# Design review: a minibinder against a DUF1801 domain-containing protein

The starting design is an 82-residue minibinder that sets a strand and a helix against its target, a DUF1801 domain-containing protein from a Chloroflexota bacterium. All structures and binding outcomes here are computed predictions, and none has been measured.

Target sequence: MANTKTGDPAVDTFLKGYAPPVREIAVKTREVILSVFPGATEKVFPGWKVIQYSAGAGREDVFAVISLQKERVNLGLANGAGLPDPEGLLEGTGQGIRHVKLTSPEAASAPAVRVLVQGALTATKNGS

Starting binder sequence: QIIDNEDYIGVIEEDGKAYLVFKDENGNIIDRILITPDYPMDVEYDEDDNSYLIIEIDGITYRVFIPDDQISLLFFLFLLKQ

Here is the predicted structure of the unmutated complex.
Amino acid sequence: MANTKTGDPAVDTFLKGYAPPVREIAVKTREVILSVFPGATEKVFPGWKVIQYSAGAGREDVFAVISLQKERVNLGLANGAGLPDPEGLLEGTGQGIRHVKLTSPEAASAPAVRVLVQGALTATKNGS
Amino acid sequence: QIIDNEDYIGVIEEDGKAYLVFKDENGNIIDRILITPDYPMDVEYDEDDNSYLIIEIDGITYRVFIPDDQISLLFFLFLLKQ
């Protein structure tokens, strides 16, 4: 059985709007983010179809966003433009924000994804 | 009234600001409106997972195609205001 629930009522309610394969990707991506920073502040924005992860109370403290789509997750990363990306996972053209396209729970579990999440958190905490 | 023509409207980012832009037949920007956080906004994905920003400005609703999965960029620009 695919893992499609988190135990957090707000997150699970939001994820019920998505097909089980996408829910599984989102749950795994969430696990990876929280494995990097268990104390992250998590907030669901249903209209934007995202889950926000912050290292503090300010807008500068947001380091990651799970963006839910019909058949995939886009993992948005603050300061992504400045991160080492030897496997070429980062996409995007903004000044600093990048994202990783995740089409399976296995993709979300890749060690390189966790490294990018850690890099985004570190850059966000250092204000660099 | 919903304005929904991908060839004639778009969103761009310049210097940390987002603009709703209006285009001619050749794709040239002919006008722009600064998007502020006070405008009602929503996100929609179609059957092919194309991304759209739904934004209401002065009673007019625009459904704007957002290429290359740039929803995260727009979110960071607007919904991080706390």

The binder's fourth strand, including M41, D42 and V43, runs along target G47, W48 and K49. Binder D49 and D69 form salt bridges with target R72, and D69 also pairs with target K101. On the binder's helix, F75 lies against target F45, W48, V50, Q52 and V65.

## 1. D42W/E47W

Binder D42, on the fourth strand, rests on target G47 and forms a salt bridge with K49, while binder loop residue E47 grazes target K70. Assuming the binder acquires both tryptophans, the complex is predicted to be more stable.

The new side chains keep the contacts with target G47 and K70, but the salt bridge goes, as does the hydrogen bond from binder Y45 to target S67. These contacts do not explain the gain. The mutant becomes the parent, the design on which further mutations are made.

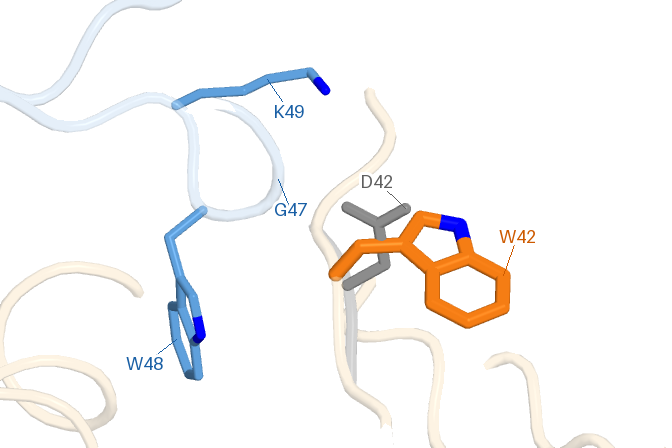
D42W beside target G47, W48 and K49, with the old side chain gray, the new one orange and target residues blue. Throughout, dashed lines are the polar contacts of just the one model drawn; a bond that most other predictions lack is treated as absent in the text.

## 2. I71T/L77Y

On the binder's helix, I71 brushes target W48 and S67, and L77 has no steady partner. What follows from mutating both is a predicted impairment of binding.

T71 adds a faint contact with target Q69, and Y77 just reaches target Q95. Lost hydrophobic surface at position 71 may contribute, but neither mutation is isolated. The parent stays.

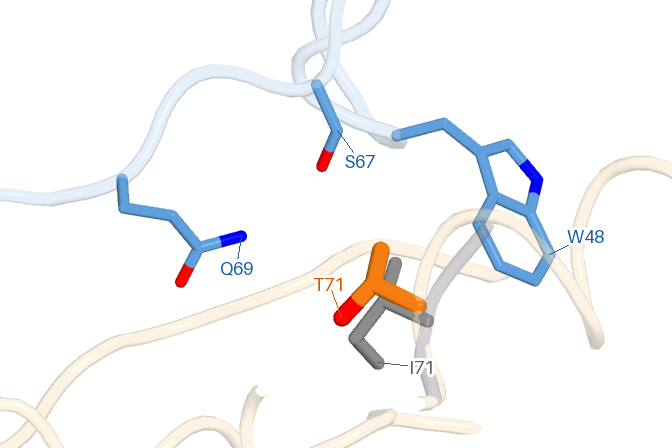
I71T with target W48, S67 and Q69.

## 3. M41E/L79R

Binder M41 lies against target W48, and binder L79 skims target F45, W48 and Q52. Compared with the parent, this mutant is predicted to bind more weakly.

E41 keeps its contact with target W48 and adds a hydrogen bond to it, while R79 settles against target F45. Placing charges on this aromatic patch plausibly costs more in lost hydration than the contacts repay. Both mutations are dropped.

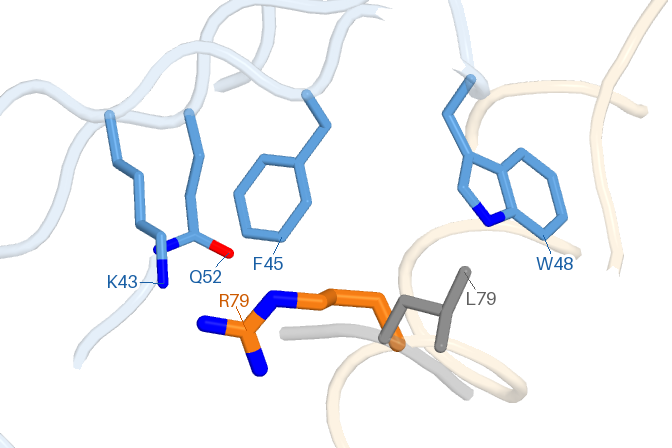
L79R with target K43, F45, W48 and Q52.

## 4. M41V

The same binder methionine beside target W48 becomes valine. With this change, the modelled complex is about as stable as before.

V41 still meets target W48, so a smaller nonpolar side chain seems sufficient. Binder D68 and S72 gain backbone hydrogen bonds to target H99, perhaps offsetting the one lost between binder V43 and target G47. The parent keeps M41.

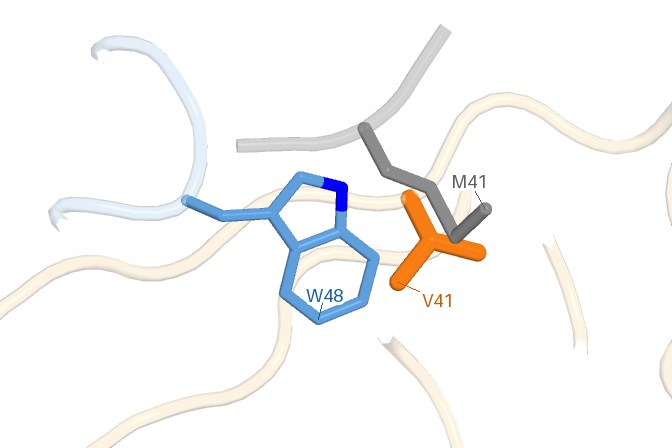
M41V with target W48.

## 5. F75S

Binder F75, lying against target F45, W48, V50, Q52 and V65, is cut down to serine. The computed result is no net effect on binding.

S75 touches target I97 instead. Binder F78 now reaches target V65, binder E13 meets target G94, and binder S72 hydrogen-bonds to target H99. In this parent, rearranged contacts may compensate for the missing ring. The mutation is not carried forward.

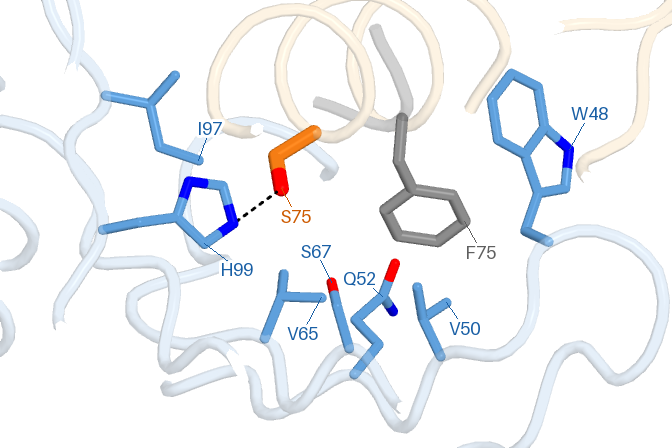
F75S with target W48, V50, Q52, V65, S67, I97 and H99.

## 6. D49Q/L79V

Binder D49, on the fifth strand, leans on target K70, and binder L79 lightly touches target F45, W48 and Q52. Set against the parent, the mutant is expected to bind more weakly.

Q49 keeps target K70 and hydrogen-bonds to E71, whereas V79 only grazes target R59. Losing a negative charge near target lysine and arginine could hurt, as could valine's poor fit to helices. The parent is retained.

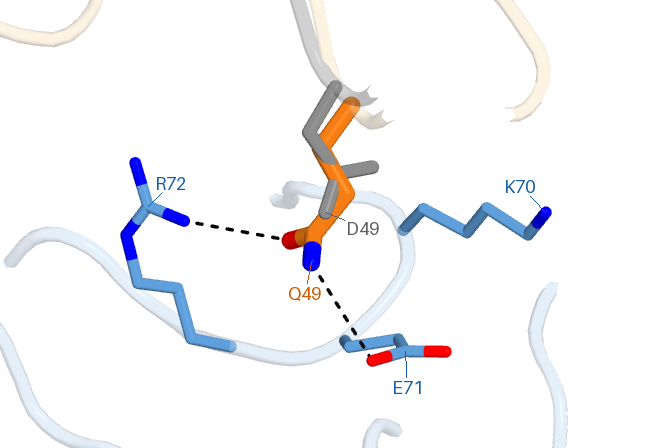
D49Q with target K70, E71 and R72.

## 7. D49G

Binder D49, beside target K70, loses its side chain altogether. Given glycine here, the complex is predicted to be about as stable as before.

G49 makes only faint contact with target K70. The aspartate therefore seems to add little in this parent, and lost charge alone is unlikely to explain the previous result. D49 stays.

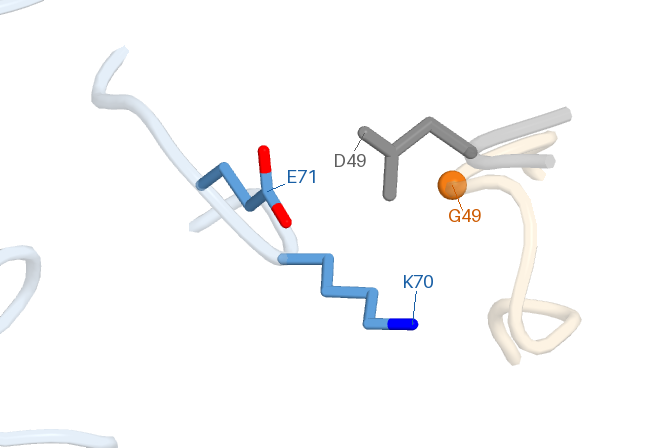
D49G with target K70 and E71.

## 8. L80F/Q82S

At the binder's C-terminal end, L80 contacts target R59 and V62, and Q82 rests on target F45. Changing both has no net effect on predicted binding.

F80 and S82 each merely brush target R59, which suggests that the original tail contacts are dispensable in this parent. Neither mutation is kept.

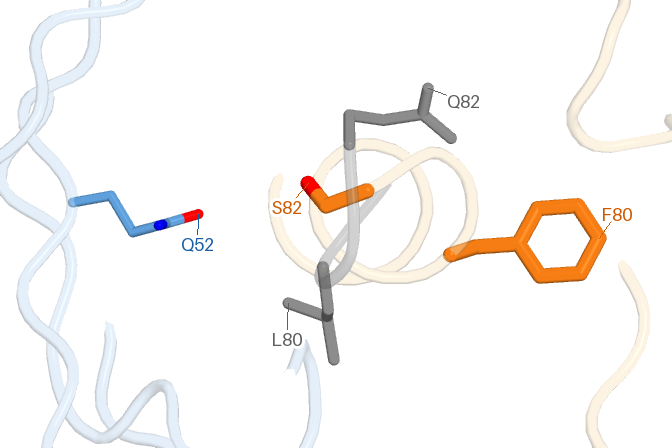
L80F/Q82S with target Q52, the old binder laid onto the new pose.

## 9. D69T

Binder D69, in the loop before the helix, has only a glancing contact with target H99 in this parent. Of the two designs, the threonine mutant is predicted to bind more tightly.

T69 lightly touches target E91, G92 and H99. Binder D68 and S72 gain backbone hydrogen bonds to target H99, and binder E13 meets target G94. A neutral residue may let the loop settle nearer the acidic target E91. This mutant becomes the parent.

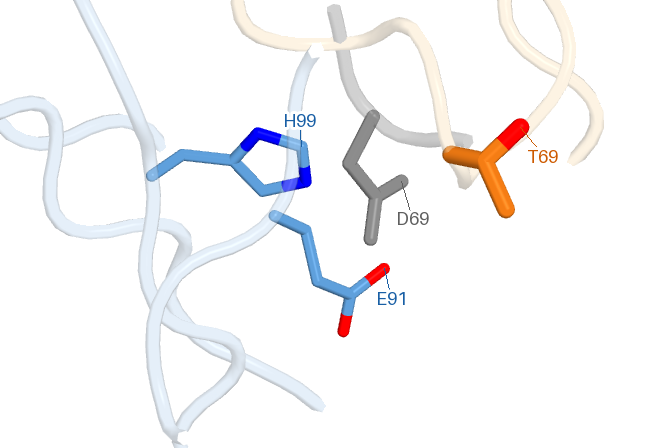
D69T with target E91 and H99, the old binder laid onto the new pose.

## 10. Y8V/W42D

Binder loop residue Y8 has no steady target contact, and binder W42 now only grazes target G47. Assuming the binder takes valine and regains its original aspartate, the complex is expected to be more stable.

V8 also lacks a partner, while D42 restores the salt bridge with target K49. Binder T69 gains a backbone hydrogen bond with target G92, though binder V43 loses its bond to target G47 and binder L53 leaves target W48. Charge pairing may help here, but the first mutant improves despite losing it, and Y8V may contribute. Both mutations are carried forward.

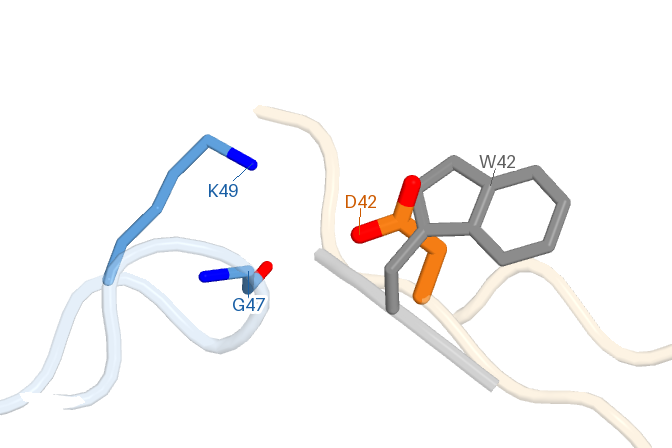
W42D with target G47 and K49.

## 11. F78L/K81W

On the binder's helix, F78 now covers target F45, W48, V50, Q52 and V65, and K81 lies along target W48. The computed consequence of replacing both is impaired binding.

L78 and W81 each reach only target F45 and W48. Contacts shift elsewhere too, with binder V43 regaining its bond to target G47 while binder T69 and Q70 lose theirs to target G92 and T93. Leucine probably underfills the patch, although the bulky tryptophan may share the blame. The parent stays.

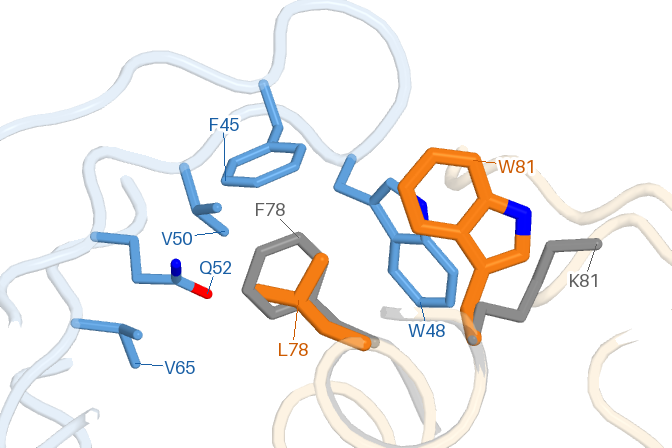
F78L/K81W with target F45, W48, V50, Q52 and V65.

## 12. Y39N

Binder Y39 sits in a loop with no lasting target contact. The asparagine mutant and the parent are predicted to bind about equally.

N39 finds no partner either, consistent with a position outside the interface. The parent is unchanged.

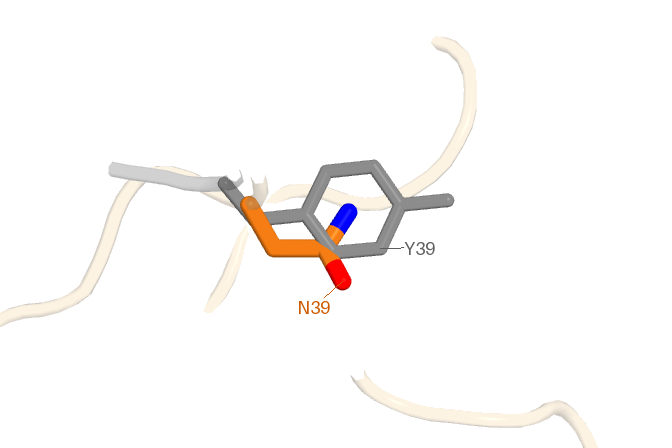
Y39N, with no target residue close enough to draw.

## 13. D49W/F75Q

Binder D49 now hydrogen-bonds with target Q69 and K70 and forms a salt bridge with R72. Binder F75 nestles among target V50, V65, I66, S67, N74, G76, I97 and H99. If both are replaced, the complex is predicted to be far less stable.

The mutant cannot be placed reliably on the target, so its contacts are unknown. A polar amide in a largely nonpolar pocket, a bulky ring at a polar site, or both could be responsible. Neither mutation is kept.

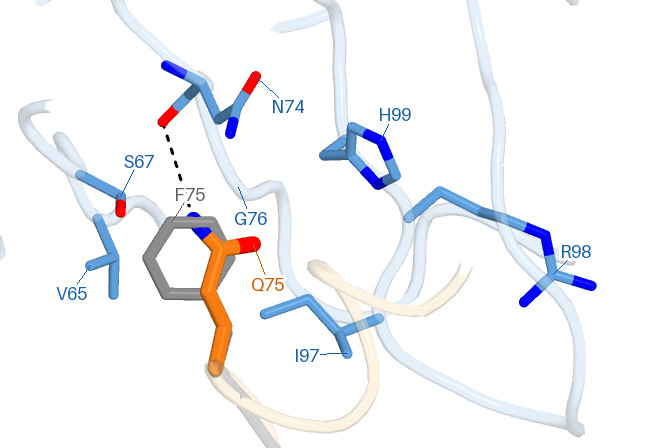
F75Q with target V65, S67, N74, G76, I97, R98 and H99.

## 14. Y39N/W47E

Binder Y39 still has no steady partner, and binder W47 makes a backbone hydrogen bond to target K70. What follows from this pair is a predicted enhancement of binding.

N39 stays off the interface, while E47 forms a salt bridge with target K70. Binder D49 gains hydrogen bonds to target E71 and R72. Since Y39N alone is neutral in the same parent, the restored glutamate probably supplies the gain by pairing with a lysine it only grazes in the starting design. This mutant becomes the parent.

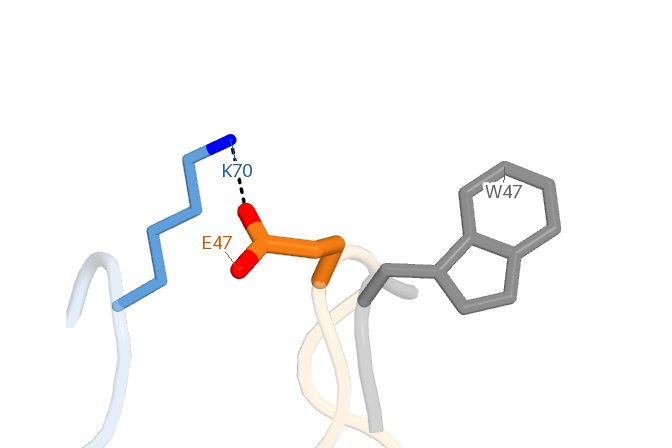
W47E with target K70.

## 15. L74I/F75S

Binder L74 skims target W48, and binder F75 fills the pocket around target V65, G76, I97 and H99. Relative to the parent, the mutant is predicted to bind far more weakly.

I74 sits more firmly on target W48, but S75 retains only target I97. Binder S72 gains hydrogen bonds to target H99, yet binder D42 loses its salt bridge and binder F78 leaves target V65. The emptied pocket is the likely cause, though L74I is not separated out. F75S is tolerated in mutant 5, but there the parent's ring occupies a different site. Both mutations are dropped.

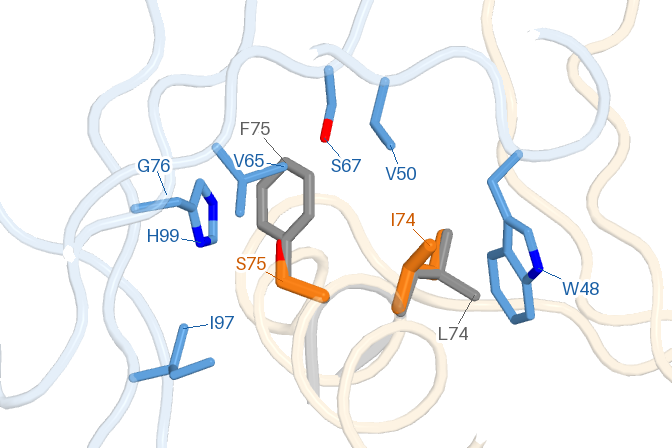
L74I/F75S with target W48, V50, V65, S67, G76, I97 and H99.

## 16. T69N

Binder T69 shares a backbone-to-backbone hydrogen bond with target G92. With asparagine in its place, the modelled complex is about as stable as before.

N69 keeps that bond, suggesting that either small, neutral polar side chain suits this loop. The parent keeps T69.

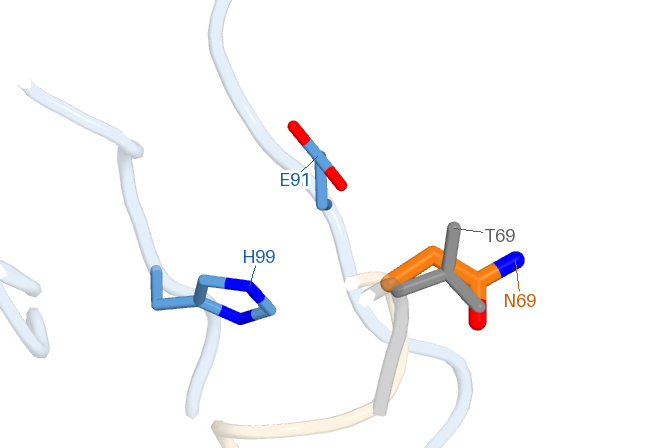
T69N with target E91 and H99.

## 17. E13Y/L74I

Binder E13, on the first strand, touches target G94 and hydrogen-bonds to the backbone of Q95, while binder L74 brushes target W48. Mutating both is predicted to impair binding.

Y13 still meets target G94 but loses the hydrogen bond, and I74 again lies against target W48. The lost bond may matter, as may a beta-branched residue in the helix, since both mutants carrying L74I fare worse. The parent stays.

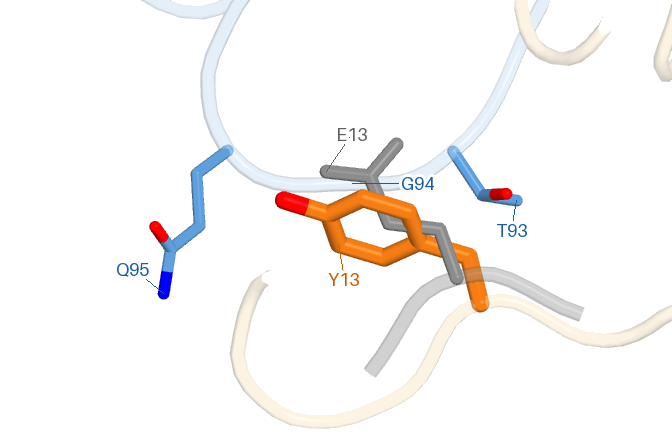
E13Y with target T93, G94 and Q95.

## The resulting design and the target's preferences

The best design is mutant 14, which has a confidently modelled interface and is predicted to bind far better than the start. Both early tryptophans have reverted, leaving Y8V/Y39N/D69T. Of these, only D69T is at the interface, and only it shows a predicted gain on its own.

Final binder sequence: QIIDNEDVIGVIEEDGKAYLVFKDENGNIIDRILITPDNPMDVEYDEDDNSYLIIEIDGITYRVFIPDTQISLLFFLFLLKQ

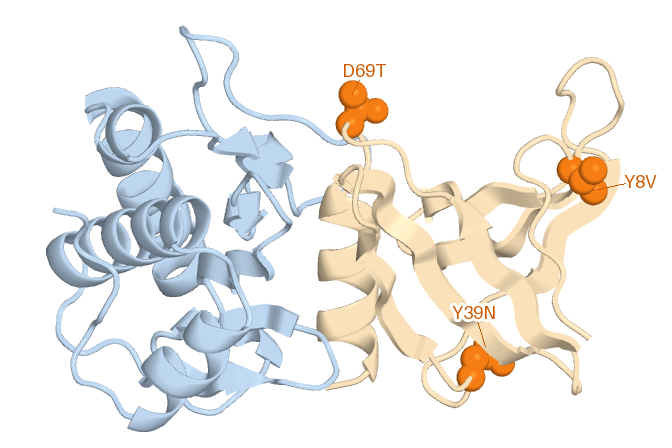
The whole final complex, with the target pale blue, the binder pale orange and side chains that differ from the start as orange spheres.

The predictions favor a helix carrying two aromatic anchors: binder F75 in the pocket around target V65, G76, I97 and H99, and binder F78 across target F45, W48 and V50. The evidence for both comes from double mutants, and F75 appears important only once it occupies that pocket. Beside target W48, binder position 41 accepts nonpolar methionine or valine.

Around this core, the predictions favor acids facing the target's basic residues: binder D42 at target K49, binder E47 at target K70, and binder D68 at target R72 and K101. Binder D49 and E13 add hydrogen bonds to target loops, although glycine serves at position 49 in an earlier parent. Binder position 69, near target E91, does better neutral, as threonine or asparagine, with its backbone bonded to target G92.

With the caution that paired mutations share responsibility, the predictions argue against charges at binder positions 41 and 79, tryptophan at 49, beta-branched replacements at 74 and 79, and smaller or polar substitutes for the seated F75 and F78.